# Designing a minibinder against the charged helices of a TraR/DksA family regulator

## A surface of mixed charge and small nonpolar patches

The target is a TraR/DksA family transcriptional regulator from Gammaproteobacteria, possibly one domain of a longer protein. The site considered here poses an awkward chemical problem. Positive side chains (K14, R21, R24, R90, K92) and negative ones (E17, E56, E60, E105) lie among small nonpolar patches formed by A52, L53, A89, V93, M94, I101 and A104. A binder has to cover the nonpolar residues while giving the charged ones suitable partners.

Target sequence: MTLYEDIKRQLQAKQMELEQRLSRLKRDAVKPTSRDWSEQAQERENDEVVDALGNETLSELIKVQRALTRIDNEEYLFCSHCGQEIAPARLKVMPYTDLCIQCAEQLSG

The starting design is an 81-residue minibinder built from helices.

Starting design: SLSERAREIIEEYLEEEEGFEEFFEENFGAEEAIEILRELGFEEEAEAVEEGYEEEELSPEDVLEYVMEMVRLYARRLARA

It meets the target mainly through helix 4, helix 5 and the loop between them. On helix 4, the binder's A48 rests on the target's K92 and its V49 on V93. In the loop, E57 lies against A87 and R90 and hydrogen-bonds to R90 through its backbone, while L58 covers R90, V93 and M94. On helix 5, D62 forms a salt bridge with R90 and touches M94, and Y66 sits on V93.

Structures and outcomes alike are computed, not measured: they come from a model's own scoring of the interface, and whether any of these designs binds is unknown. Each variant is compared with the reference, the best design so far.

## Helix 4 beside K92 and V93

The first variant carries two mutations on the binder's helix 4, E to K at position 51 and G to D at position 52. It comes out far behind in the prediction, and the starting design remains the reference. In the reference, E51 only grazes the target's K92 and G52 only grazes A89; the variant has no pose the model trusts. K51 would bring a positive charge towards the positive K92, which may contribute, though the two mutations are not separated.

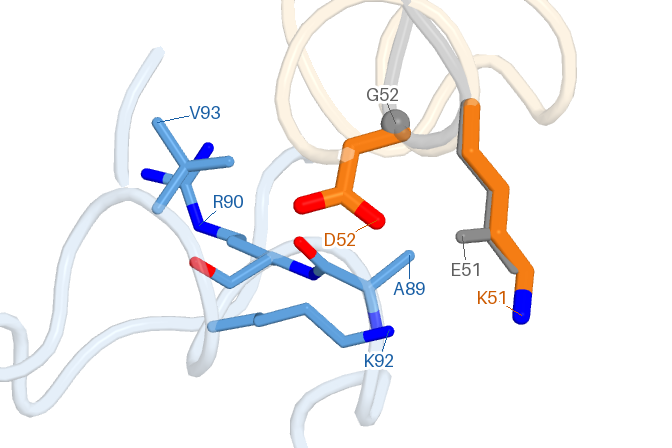
Close-up of G52D and E51K, laid onto the earlier design's pose, with target residues A89, R90, K92 and V93; the old side chains are gray, the new ones orange and the target's blue. These views use one predicted model apiece and draw its polar contacts as dashes; some don't hold up in repeat predictions, and the text doesn't count them.

The next variant makes four mutations: A to F at position 48, E to R at 51, G to V at 52, and Y to K at 66 on helix 5. It comes out ahead in the prediction and becomes the new reference. F48 now covers both K92 and V93 of the target, and V52 lies against A89 and V93, where glycine had no side chain to offer. R51 makes no steady contact. K66 stays on V93 and adds a side-chain hydrogen bond to that residue's backbone. The pose also shifts: the binder's S59 reaches the target's E105, L58 leaves R90, and R80 comes near the like-charged R24. Added nonpolar surface on helix 4 probably helps, but the gain belongs to the group.

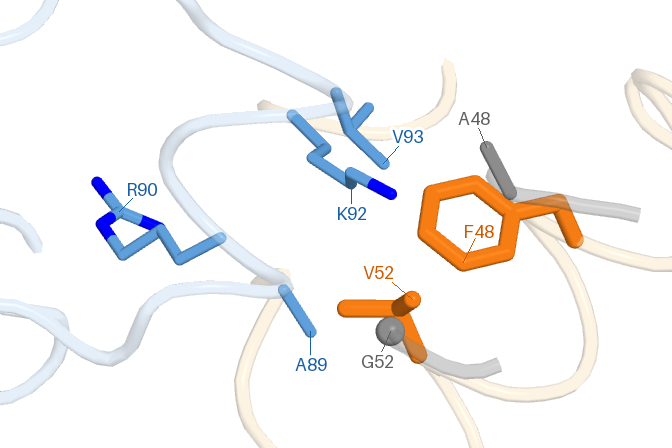
Close-up of A48F and G52V, with target residues A89, R90, K92 and V93.

## From helix 4 through the loop to helix 5

Four mutations follow: F to M at position 48, E to V at 55, L to F at 58 and R to E at 80. This variant comes out far behind in the prediction, so the reference stands. The model settles on no reliable pose. In the reference, F48 covers the target's K92 and V93, L58 sits on V93, E55 grazes A89, and R80 lies near R24. Methionine lacks the aromatic ring of F48, which may matter beside K92. E80 would replace a like charge near R24 with an opposite one, yet any benefit from that is not visible here.

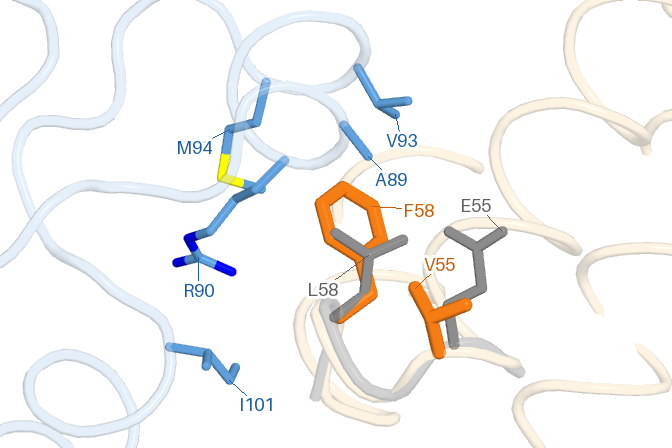
Close-up of L58F and E55V, with target residues A89, R90, V93, M94 and I101.

On helix 5, one variant changes D to F at position 62 and E to F at 65. It comes out far behind in the prediction and is not carried forward. D62 holds a salt bridge with the target's R90 and touches M94, while E65 barely reaches M94. No dependable pose survives the pair of mutations. Phenylalanine has no charge to pair with R90, a likely part of the cost.

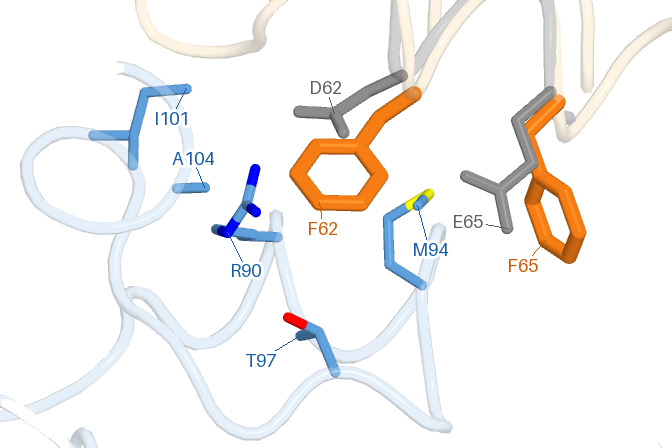
Close-up of D62F and E65F, laid onto the earlier design's pose, with target residues R90, M94, T97, I101 and A104.

Another variant combines E to Q at position 57, K to L at 66, R to G at 72 and R to F at 80. Again the prediction puts it far behind, and the reference is unchanged. Q57 keeps the contact with the target's A87, touches R90 as well, and retains the backbone hydrogen bond to R90. L66 covers V93 and M94 but gives up the side-chain hydrogen bond to V93's backbone. Position 72 loses its slight touch on the target's E56, and F80 makes no steady contact. The lost polar contact at 66 may count against the variant, but these changes do not fully explain so large a drop.

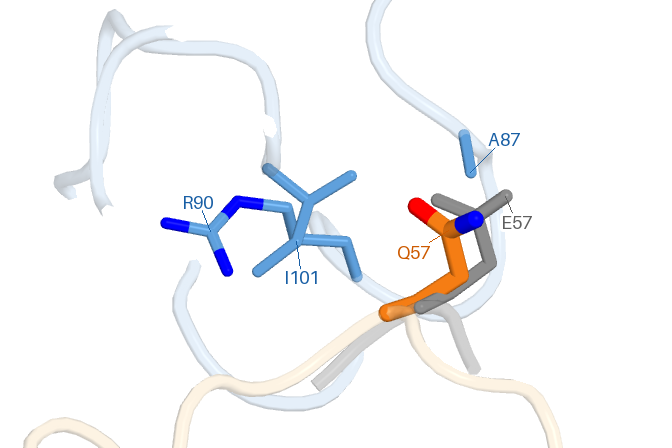
Close-up of E57Q, with target residues A87, R90 and I101.

## Helix 2 and its neighbors

Attention moves to the binder's helix 2 with E to I at position 17, joined by E to G at position 56 in the loop. The variant comes out ahead in the prediction and becomes the reference. The old E17 barely touched the target's L53; I17 rests on both A52 and L53. G56 grazes I101 just as E56 did. Elsewhere, the binder's R76 gains a salt bridge with the target's E60. An uncharged, nonpolar side chain plausibly suits A52 and L53 better than glutamate does, though the mutation at 56 is not tested apart.

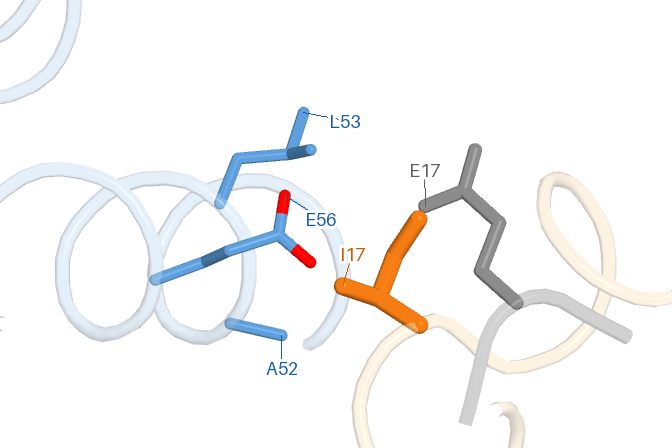
Close-up of E17I, with target residues A52, L53 and E56.

With I17 in place, a variant shortens it to A and changes L to K at position 58 in the loop. It falls far behind in the prediction, and the reference keeps both original residues. There, I17 covers A52 and L53 while L58 covers V93 and M94. The variant's pose cannot be relied on. Both mutations give up nonpolar surface facing nonpolar target residues, which is a reasonable suspicion but does not divide the blame.

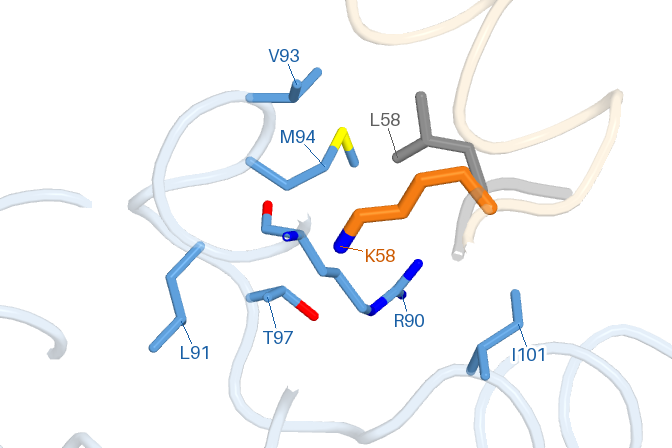
Close-up of L58K, laid onto the earlier design's pose, with target residues R90, L91, V93, M94, T97 and I101.

A subtler exchange at position 17, I to L, comes with G to K at 56, R to D at 72 and R to W at 80. The result is far behind in the prediction, and none of the four is kept. L17 only grazes the target's A52 and loses L53. K56 touches I101 as lightly as glycine did, and W80 finds no steady contact. R72 had formed a salt bridge with the target's E56; D72 has the wrong charge for that partner, a likely contributor. The binder's Y13 also leaves E56, and R76 loses its bridge to E60.

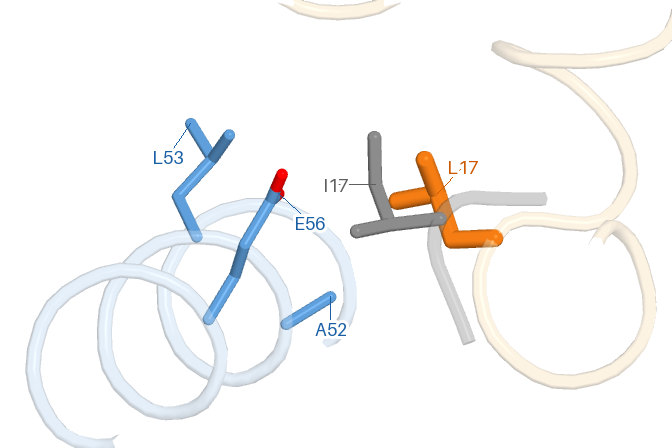
Close-up of I17L, with target residues A52, L53 and E56.

## Polar contacts from helix 1 to helix 5

The next variant pairs Y to F at position 13, on helix 1, with D to E at position 62, on helix 5. It comes out far behind in the prediction, leaving the reference as it was. Y13 hydrogen-bonds to the target's E56 and lies against it; F13 makes no steady contact. E62, by contrast, preserves both the salt bridge with R90 and the contact with M94. Phenylalanine lacks tyrosine's hydroxyl, so the lost polar contact with E56 is the more visible explanation, though not an isolated one.

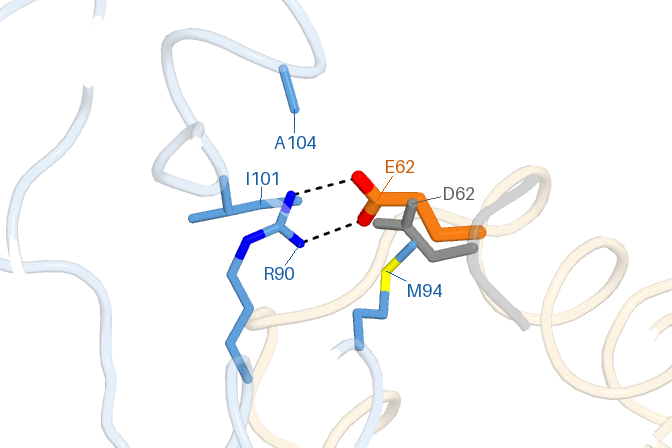
Close-up of D62E, with target residues R90, M94, I101 and A104.

Two further mutations are S to T at position 59 in the loop and L to E at position 73 on helix 5. Together they come out ahead in the prediction, and the variant becomes the reference. S59 had only brushed the target's R90, I101 and E105, whereas T59 rests on A104 and E105. L73 had no steady contact; E73 forms salt bridges with the target's K14 and R21, despite lying near its like-charged E17. The binder's R76 loses its bridge to E60. The new charge pairing probably helps, but the contribution of T59 cannot be separated from it.

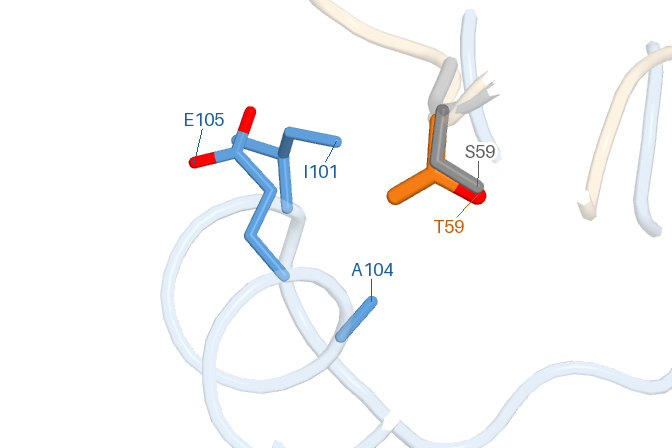
Close-up of S59T, with target residues I101, A104 and E105.

## Helix 4 and the polar positions around it

One variant enlarges V to I at position 52 and replaces D with S at position 62. It comes out far behind in the prediction, and the reference persists. V52 covers the target's A89 and V93, and D62 bridges to R90 while touching M94. With both changed, no trustworthy pose remains. Serine is neutral and cannot maintain the salt bridge, which may be part of the reason; the effect of the extra bulk at 52 stays open.

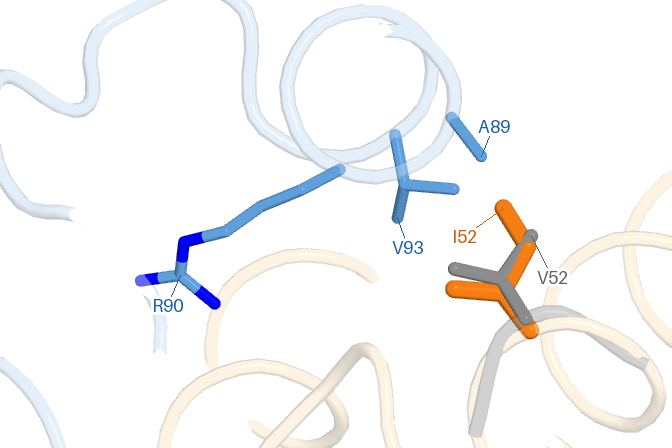
Close-up of V52I, laid onto the earlier design's pose, with target residues A89, R90 and V93.

E to K at position 18 on helix 2 is then combined with T to V at position 59 in the loop. This variant also lands far behind in the prediction and is set aside. In the reference, E18 rests on the target's A52, and T59 on A104 and E105. The model offers no pose to compare with them. One mutation reverses a charge and the other removes a hydroxyl, but the contacts do not show which matters, or why the loss is so large.

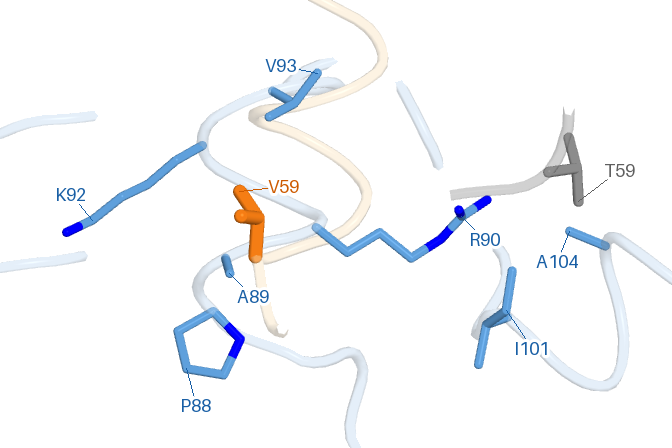
Close-up of T59V, laid onto the earlier design's pose, with target residues P88, A89, R90, K92, V93, I101 and A104.

## Helices 2 and 4 over the small nonpolar residues

The following variant has four mutations: I to A at position 17, F to E at 48, L to F at 58, and E to S at 69 on helix 5. It comes out far behind in the prediction, and the reference does not change. A17 merely grazes the target's A52 and E56. E48 gains a salt bridge with K92 and still touches V93, while F58 covers V93 and M94 as leucine did. S69 no longer sits near the like-charged E60. Y13 gains L53, but E18 leaves A52, E65 leaves M94, and E73 loses its bridge to R21. Alanine is probably too small to replace I17's coverage, and the new bridge at 48 does not make up the overall deficit.

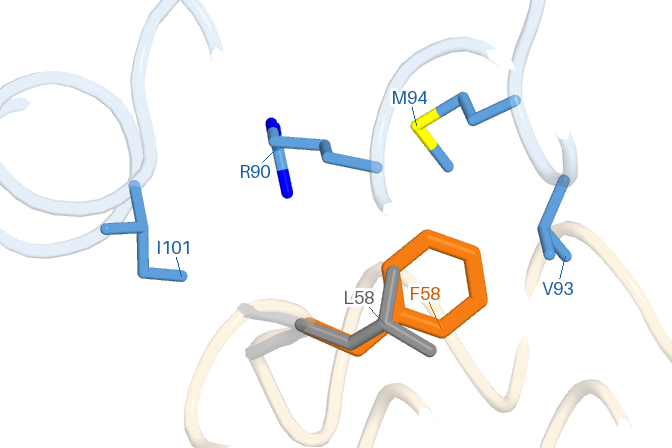
Close-up of L58F, with target residues R90, V93, M94 and I101.

A variant with G at both position 17 (from I) and position 52 (from V) comes out far behind in the prediction, so both nonpolar residues stay in the reference. Neither glycine makes steady contact, and coverage of the target's A52, L53, A89 and V93 suffers. E18 also leaves A52, F48 leaves V93 and E65 leaves M94, while L58 gains R90. The likely reason is simple: glycine has no side chain with which to cover these patches.

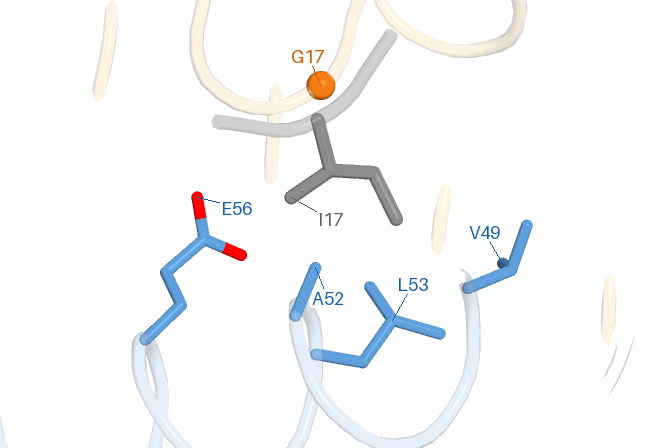
Close-up of I17G, with target residues V49, A52, L53 and E56.

## The loop beside V93 and M94

V to E at position 49 on helix 4 is tested with L to A at position 58. The variant is far behind in the prediction, and the reference is retained. E49 grazes the target's V93 no more and no less than V49 did. A58, however, loses V93 and M94 and only brushes R90 and I101. R72 gains contact with E56, but E65 leaves M94 and K66 leaves V93. Alanine's small size plausibly accounts for the loss at 58, although a charge at 49 may also carry a cost.

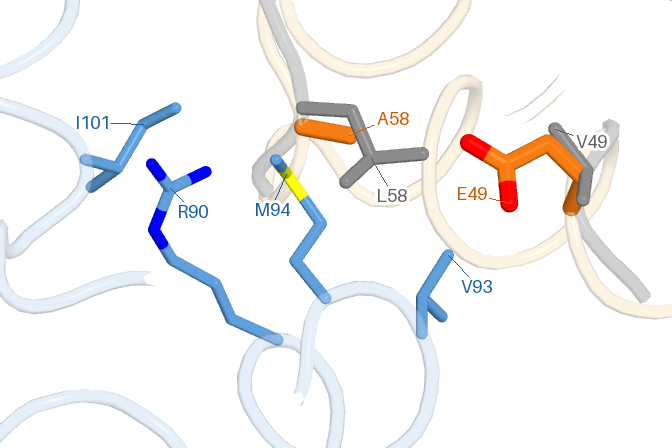
Close-up of L58A and V49E, with target residues R90, V93, M94 and I101.

Four mutations then span the loop and helix 5: L to E at position 58, T to L at 59, D to E at 62 and K to Y at 66. The prediction places this variant far behind, with no convincing pose, and the reference carries on. It has L58 on the target's V93 and M94, T59 on A104 and E105, D62 bridged to R90, and K66 on V93. A charged E58 is poorly matched to V93 and M94, one probable weakness among four changes.

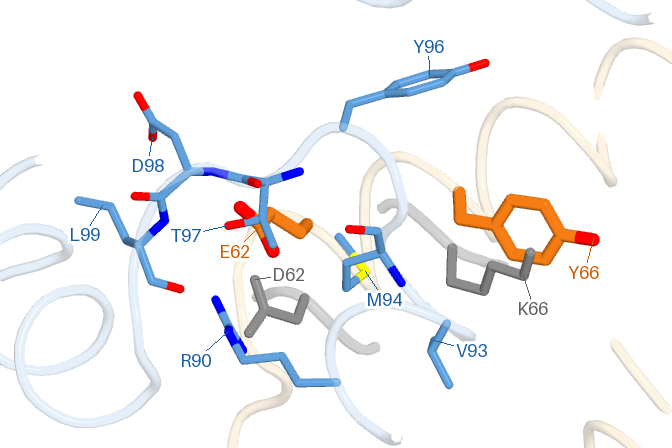
Close-up of K66Y and D62E, laid onto the earlier design's pose, with target residues R90, V93, M94, Y96, T97, D98 and L99.

Another set joins E to A at position 57, L to P at 58, E to V at 61 and E to Q at 73. It too comes out far behind in the prediction, and no mutation is adopted. The model finds no pose it can support. The reference has E57 against the target's A87 with its backbone bonded to R90, L58 on V93 and M94, E61 just brushing S108, and E73 bridged to K14 and R21. Glutamine is neutral and cannot keep those bridges, a plausible but unisolated cause.

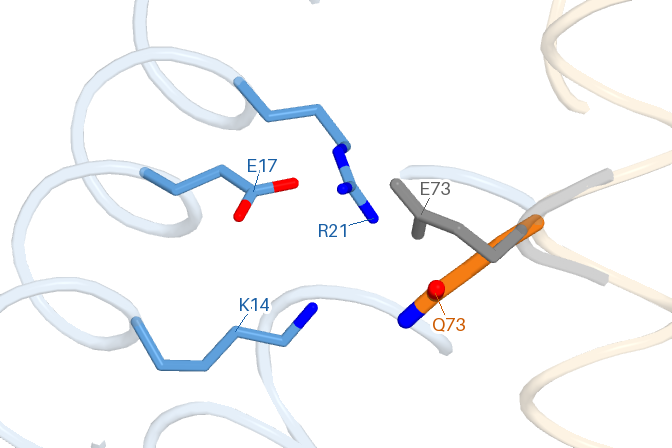
Close-up of E73Q, laid onto the earlier design's pose, with target residues K14, E17 and R21.

## Helix 5 at V93

One variant changes E to Q at position 55, at the end of helix 4, and K to R at position 66. It comes out level with the reference in the prediction, and the reference is kept. Q55 grazes the target's A89 as E55 did, and R66 rests on V93 as K66 does. Arginine preserves lysine's positive charge and long side chain, which may be why little changes.

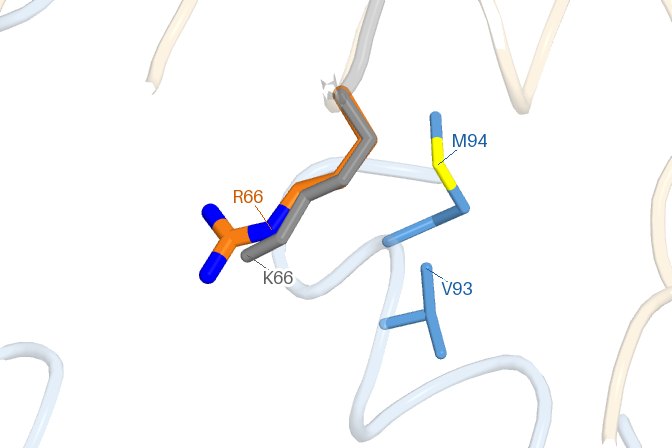
Close-up of K66R, with target residues V93 and M94.

## The final complex

The best design overall is therefore the reference that introduced T59 and E73. It comes out far ahead of the starting design in the prediction, and its modelled interface is confident.

Final design: SLSERAREIIEEYLEEIEGFEEFFEENFGAEEAIEILRELGFEEEAEFVERVYEEGELTPEDVLEKVMEMVREYARRLARA

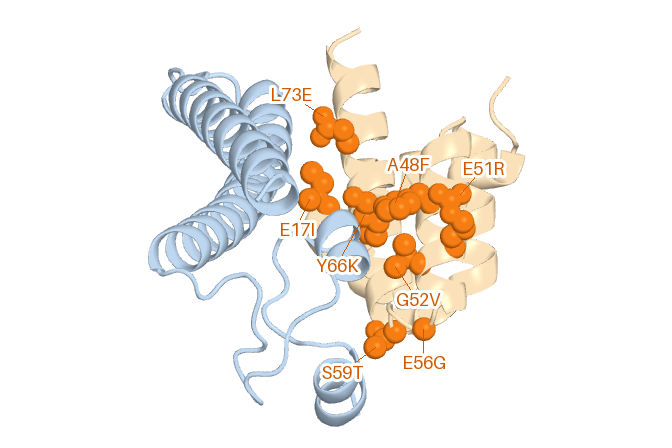
The whole final complex, with the target in pale blue, the binder in pale orange, and the side chains that differ from the start shown as orange spheres.

## What this site favors

The predictions favor nonpolar side chains on the binder where the target is nonpolar. Position 17 does best with isoleucine over A52 and L53; alanine, glycine and leucine all lose contact there in the modelled poses. Position 52 favors valine against A89 and V93, and position 58 favors leucine against V93 and M94. Phenylalanine at 58 can keep those contacts, but both variants carrying it fall behind in company with other mutations. At 48, phenylalanine serves K92 and V93 together, and neither methionine nor glutamate appears in a better variant.

Charge works best when paired. The predictions favor a negative residue at 62 for R90, with aspartate the safest choice: glutamate can keep the bridge, yet has appeared only in losing combinations. Glutamate at 73 suits K14 and R21, and arginine at 72 suits E56. Tyrosine at 13 offers E56 a polar contact that phenylalanine cannot. Position 66 accepts lysine or arginine over V93, while threonine at 59 fits beside A104 and E105. At 57, the bond to R90 comes from the backbone, so it does not depend directly on the side chain.

What to avoid, on this evidence, is trimming the nonpolar contacts at 17, 52 and 58, or neutralizing the charges that face R90, K14 and R21. Most of these lessons come from mutations made together, so they are best read as leanings. Some questions stay open, including R80, which sits near the like-charged R24, yet none of the variants that replace it comes out ahead.